# Substitutions in a minibinder against dihydrolipoamide dehydrogenase

The target is dihydrolipoamide dehydrogenase from Aerococcaceae, possibly a single domain of it: MKRRKNKYPVHLQPKTWYGLDPKFFQPYRKYVNREKPGICGTYVSAALLHSVIRLDRDYELDMDKLIQALRPLVDGRHFYPGTYYWDLVGGLNELLETDGHYRARWHWLSDPIVLKMLNDERPLPVIVGGLKPLGNHYGNHWLLAYRYGYNAEGKLFYRCYDNHGRIHAVVAASQTLPAVWLERI

The starting design is a 68-residue minibinder: RRFGFGSPEYRRRLRRRLERFKRRRGGSRVAELQAFVDELERNYDPDDPESGDILDDAEEELEKLRRQ

Computed backbone of the complex, before any changes:
């Protein structure tokens, strides 16, 4: 039981990245949220769903149509600026209702979810919420984490798609709080 | 102590190397920039988010070169 908190393999090398291959995320470079700050939730939700379907089914959804479908569900039906985890989960689940193979979920802490999903036999990326008050380089921003690594001091970091054409955005796990991901049903 | 990695000097060195690749002419540019990208990926320091920006910039340039 005490080994469970130390279950992350001691053989993991510092400054080494684990998880999904960044080359898989190259196609998302062209999907850049150039709109007002209120729709980064749409882009990250689209990237999550699109990438999960590519990973699990080897099928490419039309990303532009997916963005168009998610925009009113995630960013278009609330009165406040920005996007919160419930907007992501609610919008994804409304779209996923007819599919029946996934359910969008959320958790307060990003790290147990990112590590669980990226160490699975069939790894999947995870949306993480970066927070500016926690020192996040990217401010208050939704990111799609697809890799993780530890520095020499054992601090955990994620490699992310940032919804602005960049796929090597790095954020410390300690500078994020929520996770949103697709659970297989 | 992390000498060179994550430091402003290390980032300036990486930026200078990228700018040299951008200015080069000739048929070896793609292969050399790909090797630089591979080197960046191997040595990418989780402590330094700005190293990710350099890697992104290098991959964008490589993509431009491959599209011609």
């Amino acid at each position: 039981m005490k080994r469970r908190k130390n279950k992350y393999p001691v053989h993991l090398q510092p400054k080494t990245w684990y998880g999904l291959d960044p080359k898989f995320f190259q196609p998302y470079r062209k999907y850049v949220n150039r709109e007002k700050p209120g729709i980064c939730g749409t882009y990250v939700s689209a990237a999550l769903l699109h990438s999960v379907i590519r990973l699990d089914r080897d099928y490419e959804l039309d990303m532009d149509k997916l963005i168009q479908a998610l925009r009113p569900l995630v960013d278009g039906r609330h009165f406040y600026p920005g996007t919160y985890y419930w907007d992501l989960v609610g919008g994804l689940n409304e779209l996923l209702e007819t599919d029946g193979h996934y359910r969008a979920r959320w958790h307060w802490l990003s790290d147990p979810i990112v590590l669980k999903m990226l160490n699975d036999e069939r790894p999947l990326p995870v949306i993480v919420g970066g927070l500016k008050p926690l020192g996040n380089h990217y401010g208050n921003h939704w990111l799609l984490a697809y890799r993780y690594g530890y520095n020499a001091e054992g601090k955990l970091f994620y490699r992310c798609y940032d919804n602005h054409g960049r796929i090597h955005a790095v954020v410390a796990a300690s500078q994020t709080l929520p996770a949103v991901w697709l659970e297989r049903i | 102590r992390r000498f060179g990695f994550g430091s402003p000097e290390y980032r300036r060195r990486l930026r200078r190397r990228l700018e040299r690749f951008k200015r080069r002419r000739g048929g070896s540019r793609v292969a050399e920039l790909q090797a630089f990208v591979d080197e960046l990926e191997r040595n990418y320091d989780p402590d330094d988010p700005e190293s990710g920006d350099i890697l992104d910039d290098a991959e964008e340039e490589l993509e431009k070169l491959r599209r011609q």

The site combines a basic patch, where target R29 and R166 lie near Q26 and H168, with a more hydrophobic surface around W17, F157 and V170. Binder helix 3 presents D53, D56, D57, E59 and E60 to the basic patch. The preceding loop rests Y44 and P46 on the hydrophobic surface, and E41 of helix 2 pairs with target R147 and R159.

All structures are modelled, and their effects on binding are predicted rather than measured. Each mutant is made from, and compared with, the best design so far, termed the parent sequence.

## The edges of the interface

Given F5R, the model expects improved binding. Both phenylalanine and arginine at this N-terminal loop position only graze target K15, so the contacts do not explain the gain. R5 enters the parent sequence.

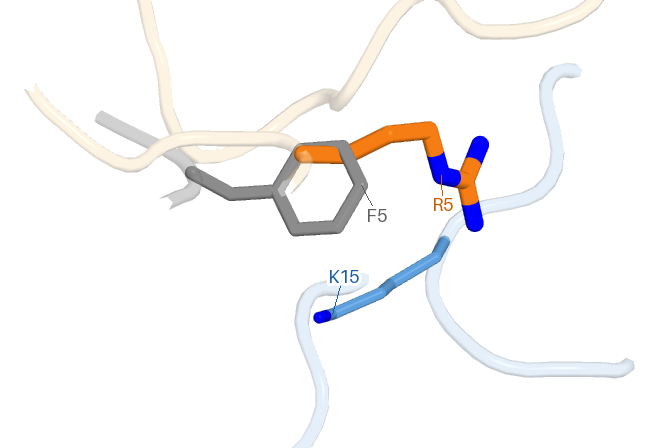
F5R beside target K15, with the old side chain gray, the new one orange and target residues blue. In every panel, a dashed line is a polar contact in that particular model; the description keeps to bonds found in a majority of the models.

Mutant L55S shows essentially no change in predicted affinity. Serine lies against target H168 as leucine does, suggesting that this helix 3 contact does not need a large hydrophobic group. The parent sequence keeps L55.

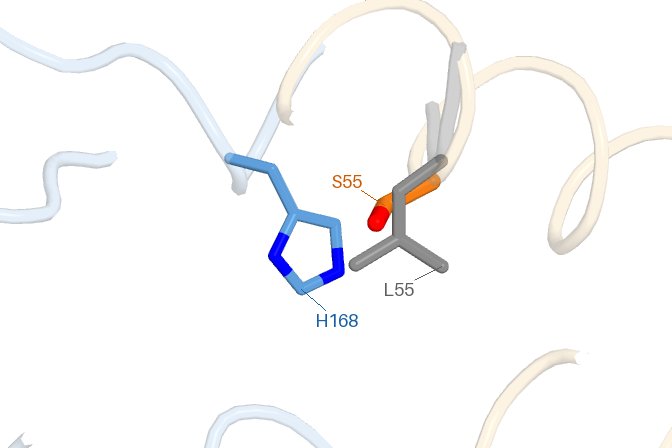
L55S beside target H168.

## The acidic face of helix 3 and its surroundings

The binder receives R5H/E41K/D47E/D56F, and the predicted outcome is a steep decline, with no reliable placement on the target. In the parent sequence, D56 forms salt bridges with target R29 and R166 and hydrogen bonds to the backbone of I167 and H168, which a phenyl ring cannot do. E41K also puts a positive charge opposite target R147 and R159. Either could be costly, but the substitutions are not separated here, and all are discarded.

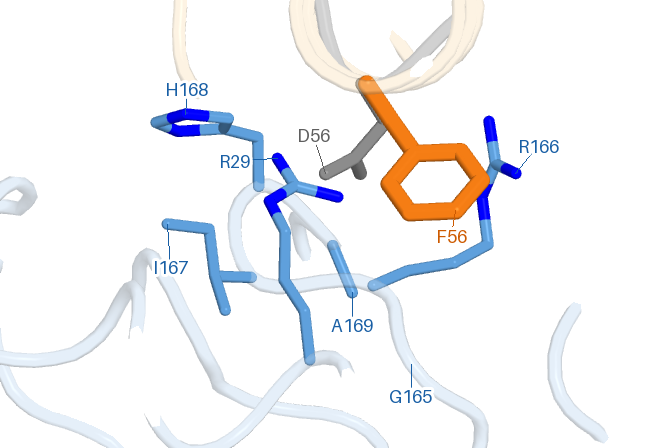
D56F laid onto the parent pose, with target R29, R166, I167 and H168.

With E60Y, binding is expected to diminish. Binder E60 pairs with target R29, whereas the mutant has no dependable bound model. Replacing a carboxylate with a bulky neutral ring probably weakens attraction to the basic patch, and E60 stays.

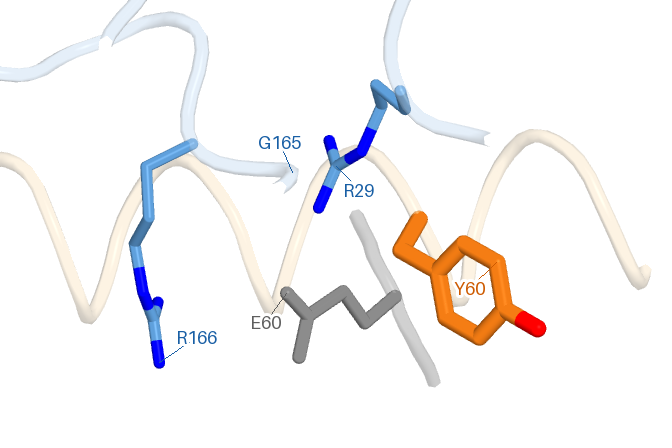
E60Y with target R29, G165 and R166.

Mutant E59N registers a large loss in computed affinity. Binder E59 hydrogen bonds to target Q26 and H168 and forms a salt bridge with R29. The mutant cannot be positioned with confidence, but asparagine, shorter and uncharged, is presumably unable to span that network. It is not retained.

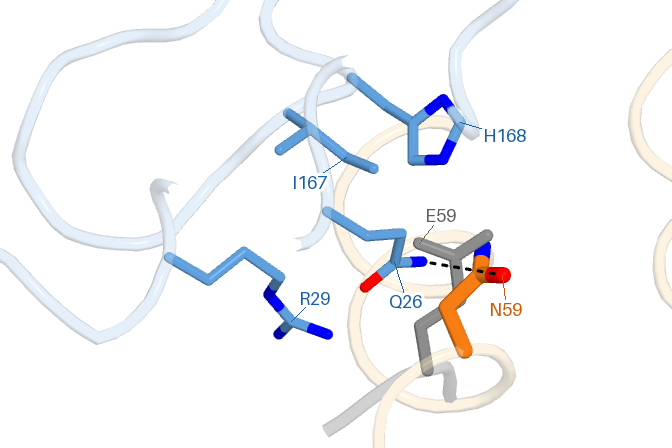
E59N with target Q26, R29, I167 and H168.

The substitutions P46V/G52V/L55H/E60A are made together, and predicted binding falls sharply. They remove both the proline ring that sits against target K15, W17, G149 and F157 and the charge that binder E60 offers target R29, while altering side chains near target H168. With no convincing complex to inspect, the cause remains unassigned, and the parent sequence stands.

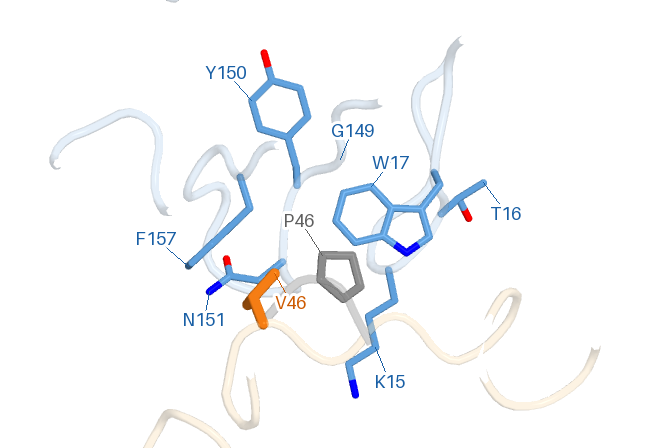
P46V with target residues including K15, W17, G149 and F157.

Given R5A/L55E/E59F/E60S, the model anticipates weaker binding. The binder loses E59 and E60, both partners of target R29, and its placement becomes uncertain. The acid added at position 55 apparently fails to compensate, although individual effects are unresolved. The set is dropped.

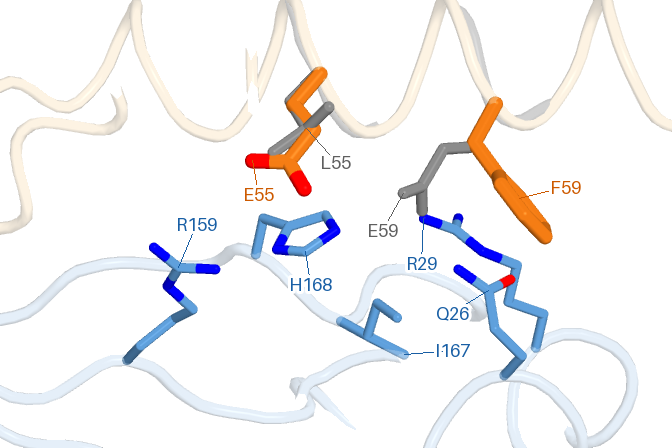
E59F and L55E laid onto the parent pose, with target Q26, R29, R159, I167 and H168.

Mutant G4P/L18F/G26R/G52P, assessed against the target, loses predicted affinity. Of the original residues, only binder G52 makes even marginal contact, with target H168, and the mutant has no well-defined binding mode. Proline might distort the start of helix 3, but the contacts themselves offer little explanation. None of these substitutions is kept.

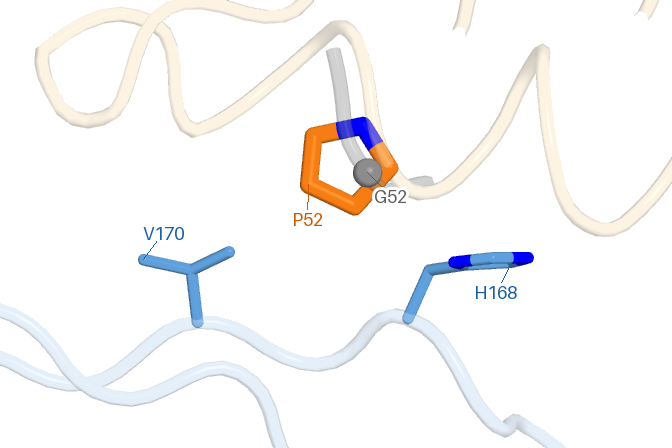
G52P near target H168 and V170.

The binder is changed by E41I/P46A/P49V/E59K, and the modelled result is a severe decline. No trustworthy complex emerges. Lysine reverses the charge facing target R29, isoleucine cannot pair with target R147 or R159, and losing the prolines may loosen the loop and its junction with helix 3. The earlier E59N result suggests that losing E59 could suffice, though the others may contribute. The parent sequence is unchanged.

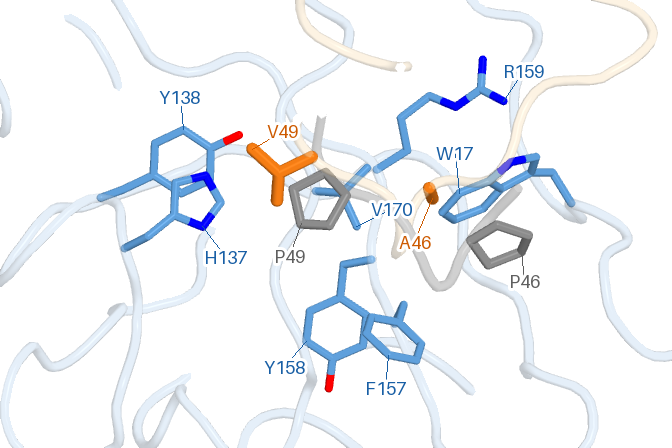
P46A and P49V laid onto the parent pose, with target residues including W17, F157, R159 and V170.

## The central loop and the contacts around target H168

For Y44W, the expectation is improved binding. Tryptophan preserves the loop's packing against target W17, R159, H168 and V170 but gives up tyrosine's hydrogen bond to the H168 backbone. That bond therefore seems dispensable, and a ring without a hydroxyl may suit this surface better. W44 is carried forward.

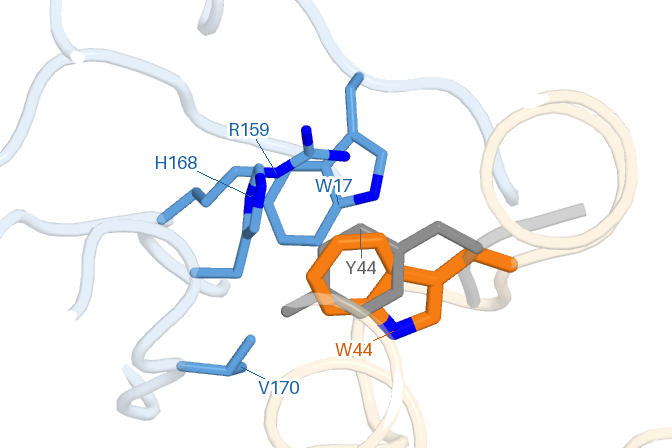
Y44W among target W17, R159, H168 and V170.

Mutant D56Y shows a large drop in predicted affinity. Its bound arrangement is unresolved, but tyrosine cannot reproduce aspartate's salt bridges to target R29 and R166, and is probably too bulky to approach the backbone of I167 and H168 in the same way. The parent sequence retains D56.

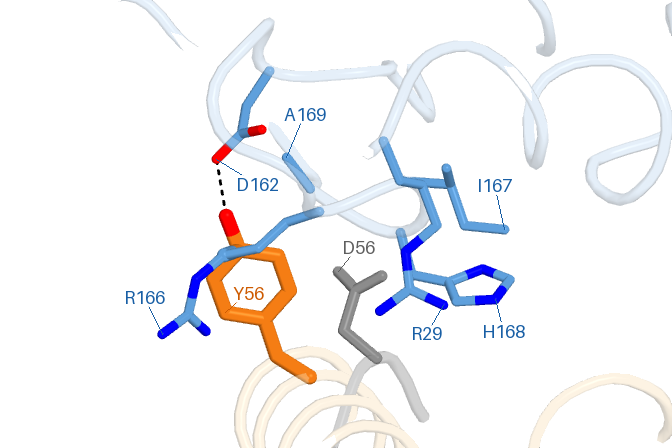
D56Y with target residues including R29, R166, I167 and H168.

The substitution W44F is introduced, and computed binding improves. Phenylalanine still lies against target W17, R159 and V170, and its backbone now hydrogen bonds to W17. Its contact with target H168 lapses, as does the salt bridge from binder E41 to target R147. The smaller ring may let the loop settle more favorably beside target W17, and F44 joins the parent sequence.

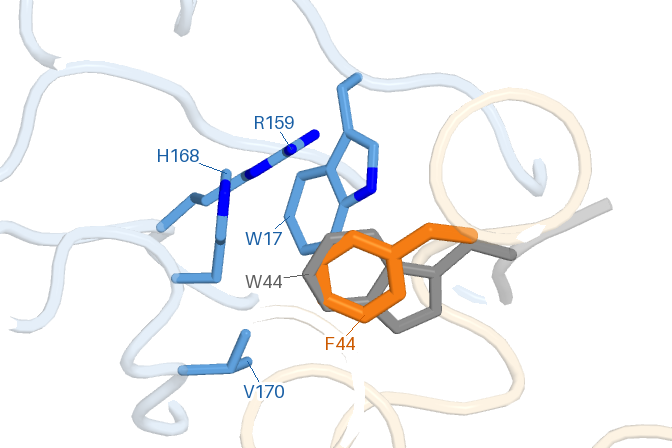
W44F among target W17, R159, H168 and V170.

Given R5F/Y10L/N43D/F44L, the model expects greatly diminished binding. Binder L44 keeps the backbone hydrogen bond and packing with target W17 but no longer reaches R159 or V170, and neighboring loop contacts rearrange. The other substituted positions have no persistent target contact before or after. Loss of the aromatic ring is thus a plausible cause, though it is not isolated, and the mutant is set aside.

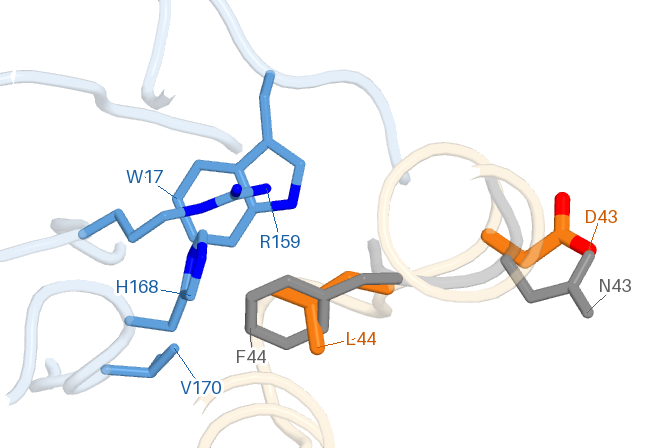
F44L and N43D with target W17, R159, H168 and V170.

## Helix 3 and the periphery

Mutant S51M leaves predicted affinity about the same. Neither side chain at this helix 3 position engages the target steadily. A salt bridge from binder E60 to target R29 reappears without evident benefit, and S51 remains.

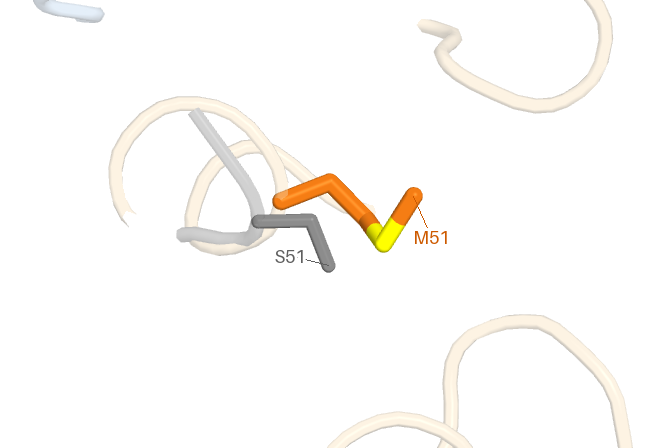
S51M, with no target residue near enough to be drawn.

The binder receives E59A, and the predicted outcome is a steep decline. Alanine merely brushes target Q26, forfeiting the hydrogen bonds to Q26 and H168 and the salt bridge with R29. Binder E60 also loses target R166, although E41 regains target R147. Together with E59N, this suggests that the position needs glutamate's reach and charge, and E59 is kept.

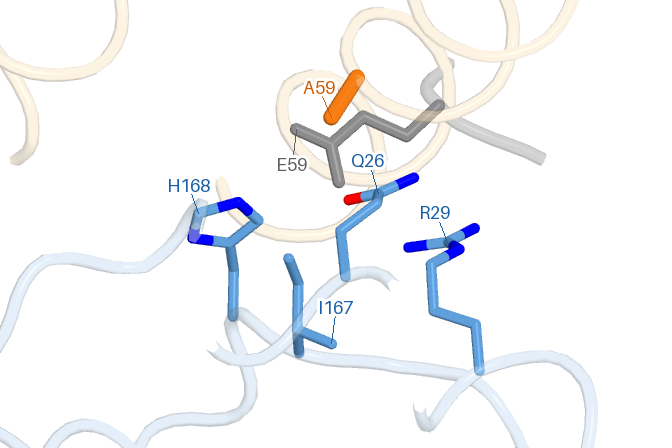
E59A with target Q26, R29, I167 and H168.

With E50K, binding is expected to be essentially unaltered. Binder E50 only skims target H137, and lysine finds no lasting partner. Elsewhere, binder E41 regains target R147 while P49 leaves target F157. Charge reversal seems tolerable at this outlying helix 3 position, but it is not adopted.

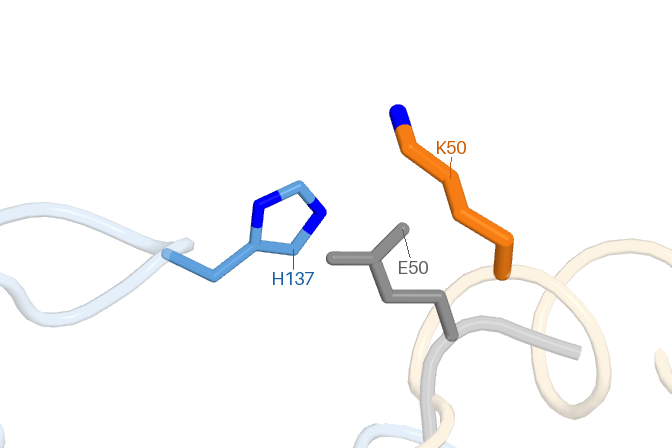
E50K near target H137.

Mutant G26P/R29D/Q34E/D45Q gains predicted affinity. Binder positions 26, 29 and 34 make no sustained target contact, while Q45 rests against target K15 as D45 does. Nearby, binder F44 gains packing with target H168, and P46 exchanges target N151 for F157. Binder D47 loses its salt bridge with target K15 and approaches the like-charged E153. Better loop packing or a more negative overall charge might outweigh that cost, but no single substitution can be credited. The whole set is retained.

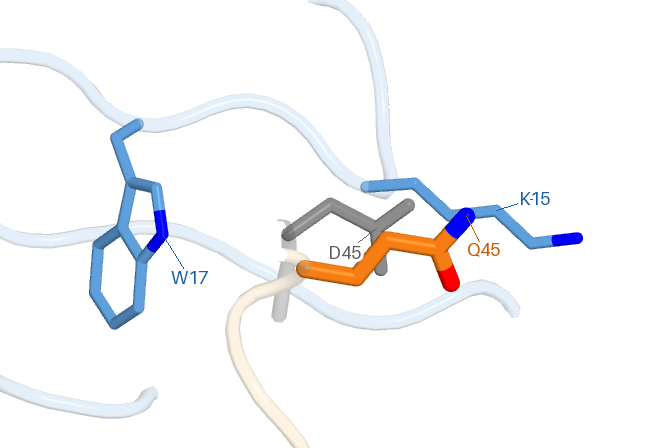
D45Q with target K15 and W17.

## What the target asks of a binder

The best design carries F5R/G26P/R29D/Q34E/Y44F/D45Q. Its interface is modelled with confidence, and it is predicted to bind far better than the starting design.

Its sequence is: RRFGRGSPEYRRRLRRRLERFKRRRPGSDVAELEAFVDELERNFQPDDPESGDILDDAEEELEKLRRQ

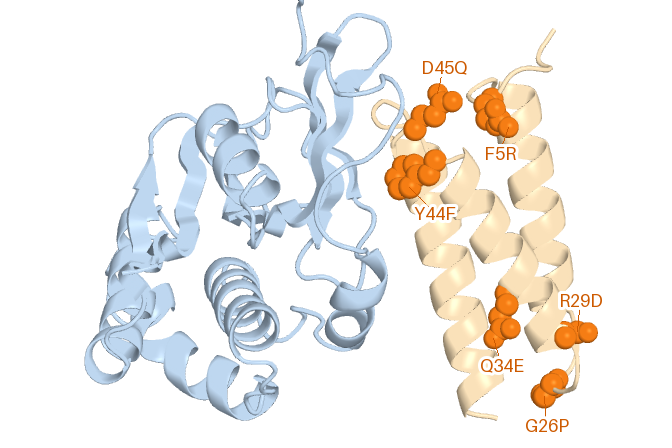
The final complex, with the target pale blue, the binder pale orange and side chains that differ from the start as orange spheres.

The predictions favor an acidic helix facing target R29, R166 and H168. The clearest requirements are a compact aspartate at binder position 56, which engages arginines and backbone together, and a glutamate at 59, which links target Q26, R29 and H168. An acid at binder position 60 supports them. In the loop, position 44 favors an aromatic ring against target W17, R159 and V170, with phenylalanine ahead of tryptophan and tryptophan ahead of tyrosine. Binder P46 and E41 also contact the target and are reasonable to preserve, although neither is tested alone.

Binder positions 50, 51 and 55 tolerate the single substitutions tried, without predicted gain. The predictions argue against neutral, bulky or basic replacements for the acids facing target R29 and, less certainly, against leucine at binder position 44 or proline at 52.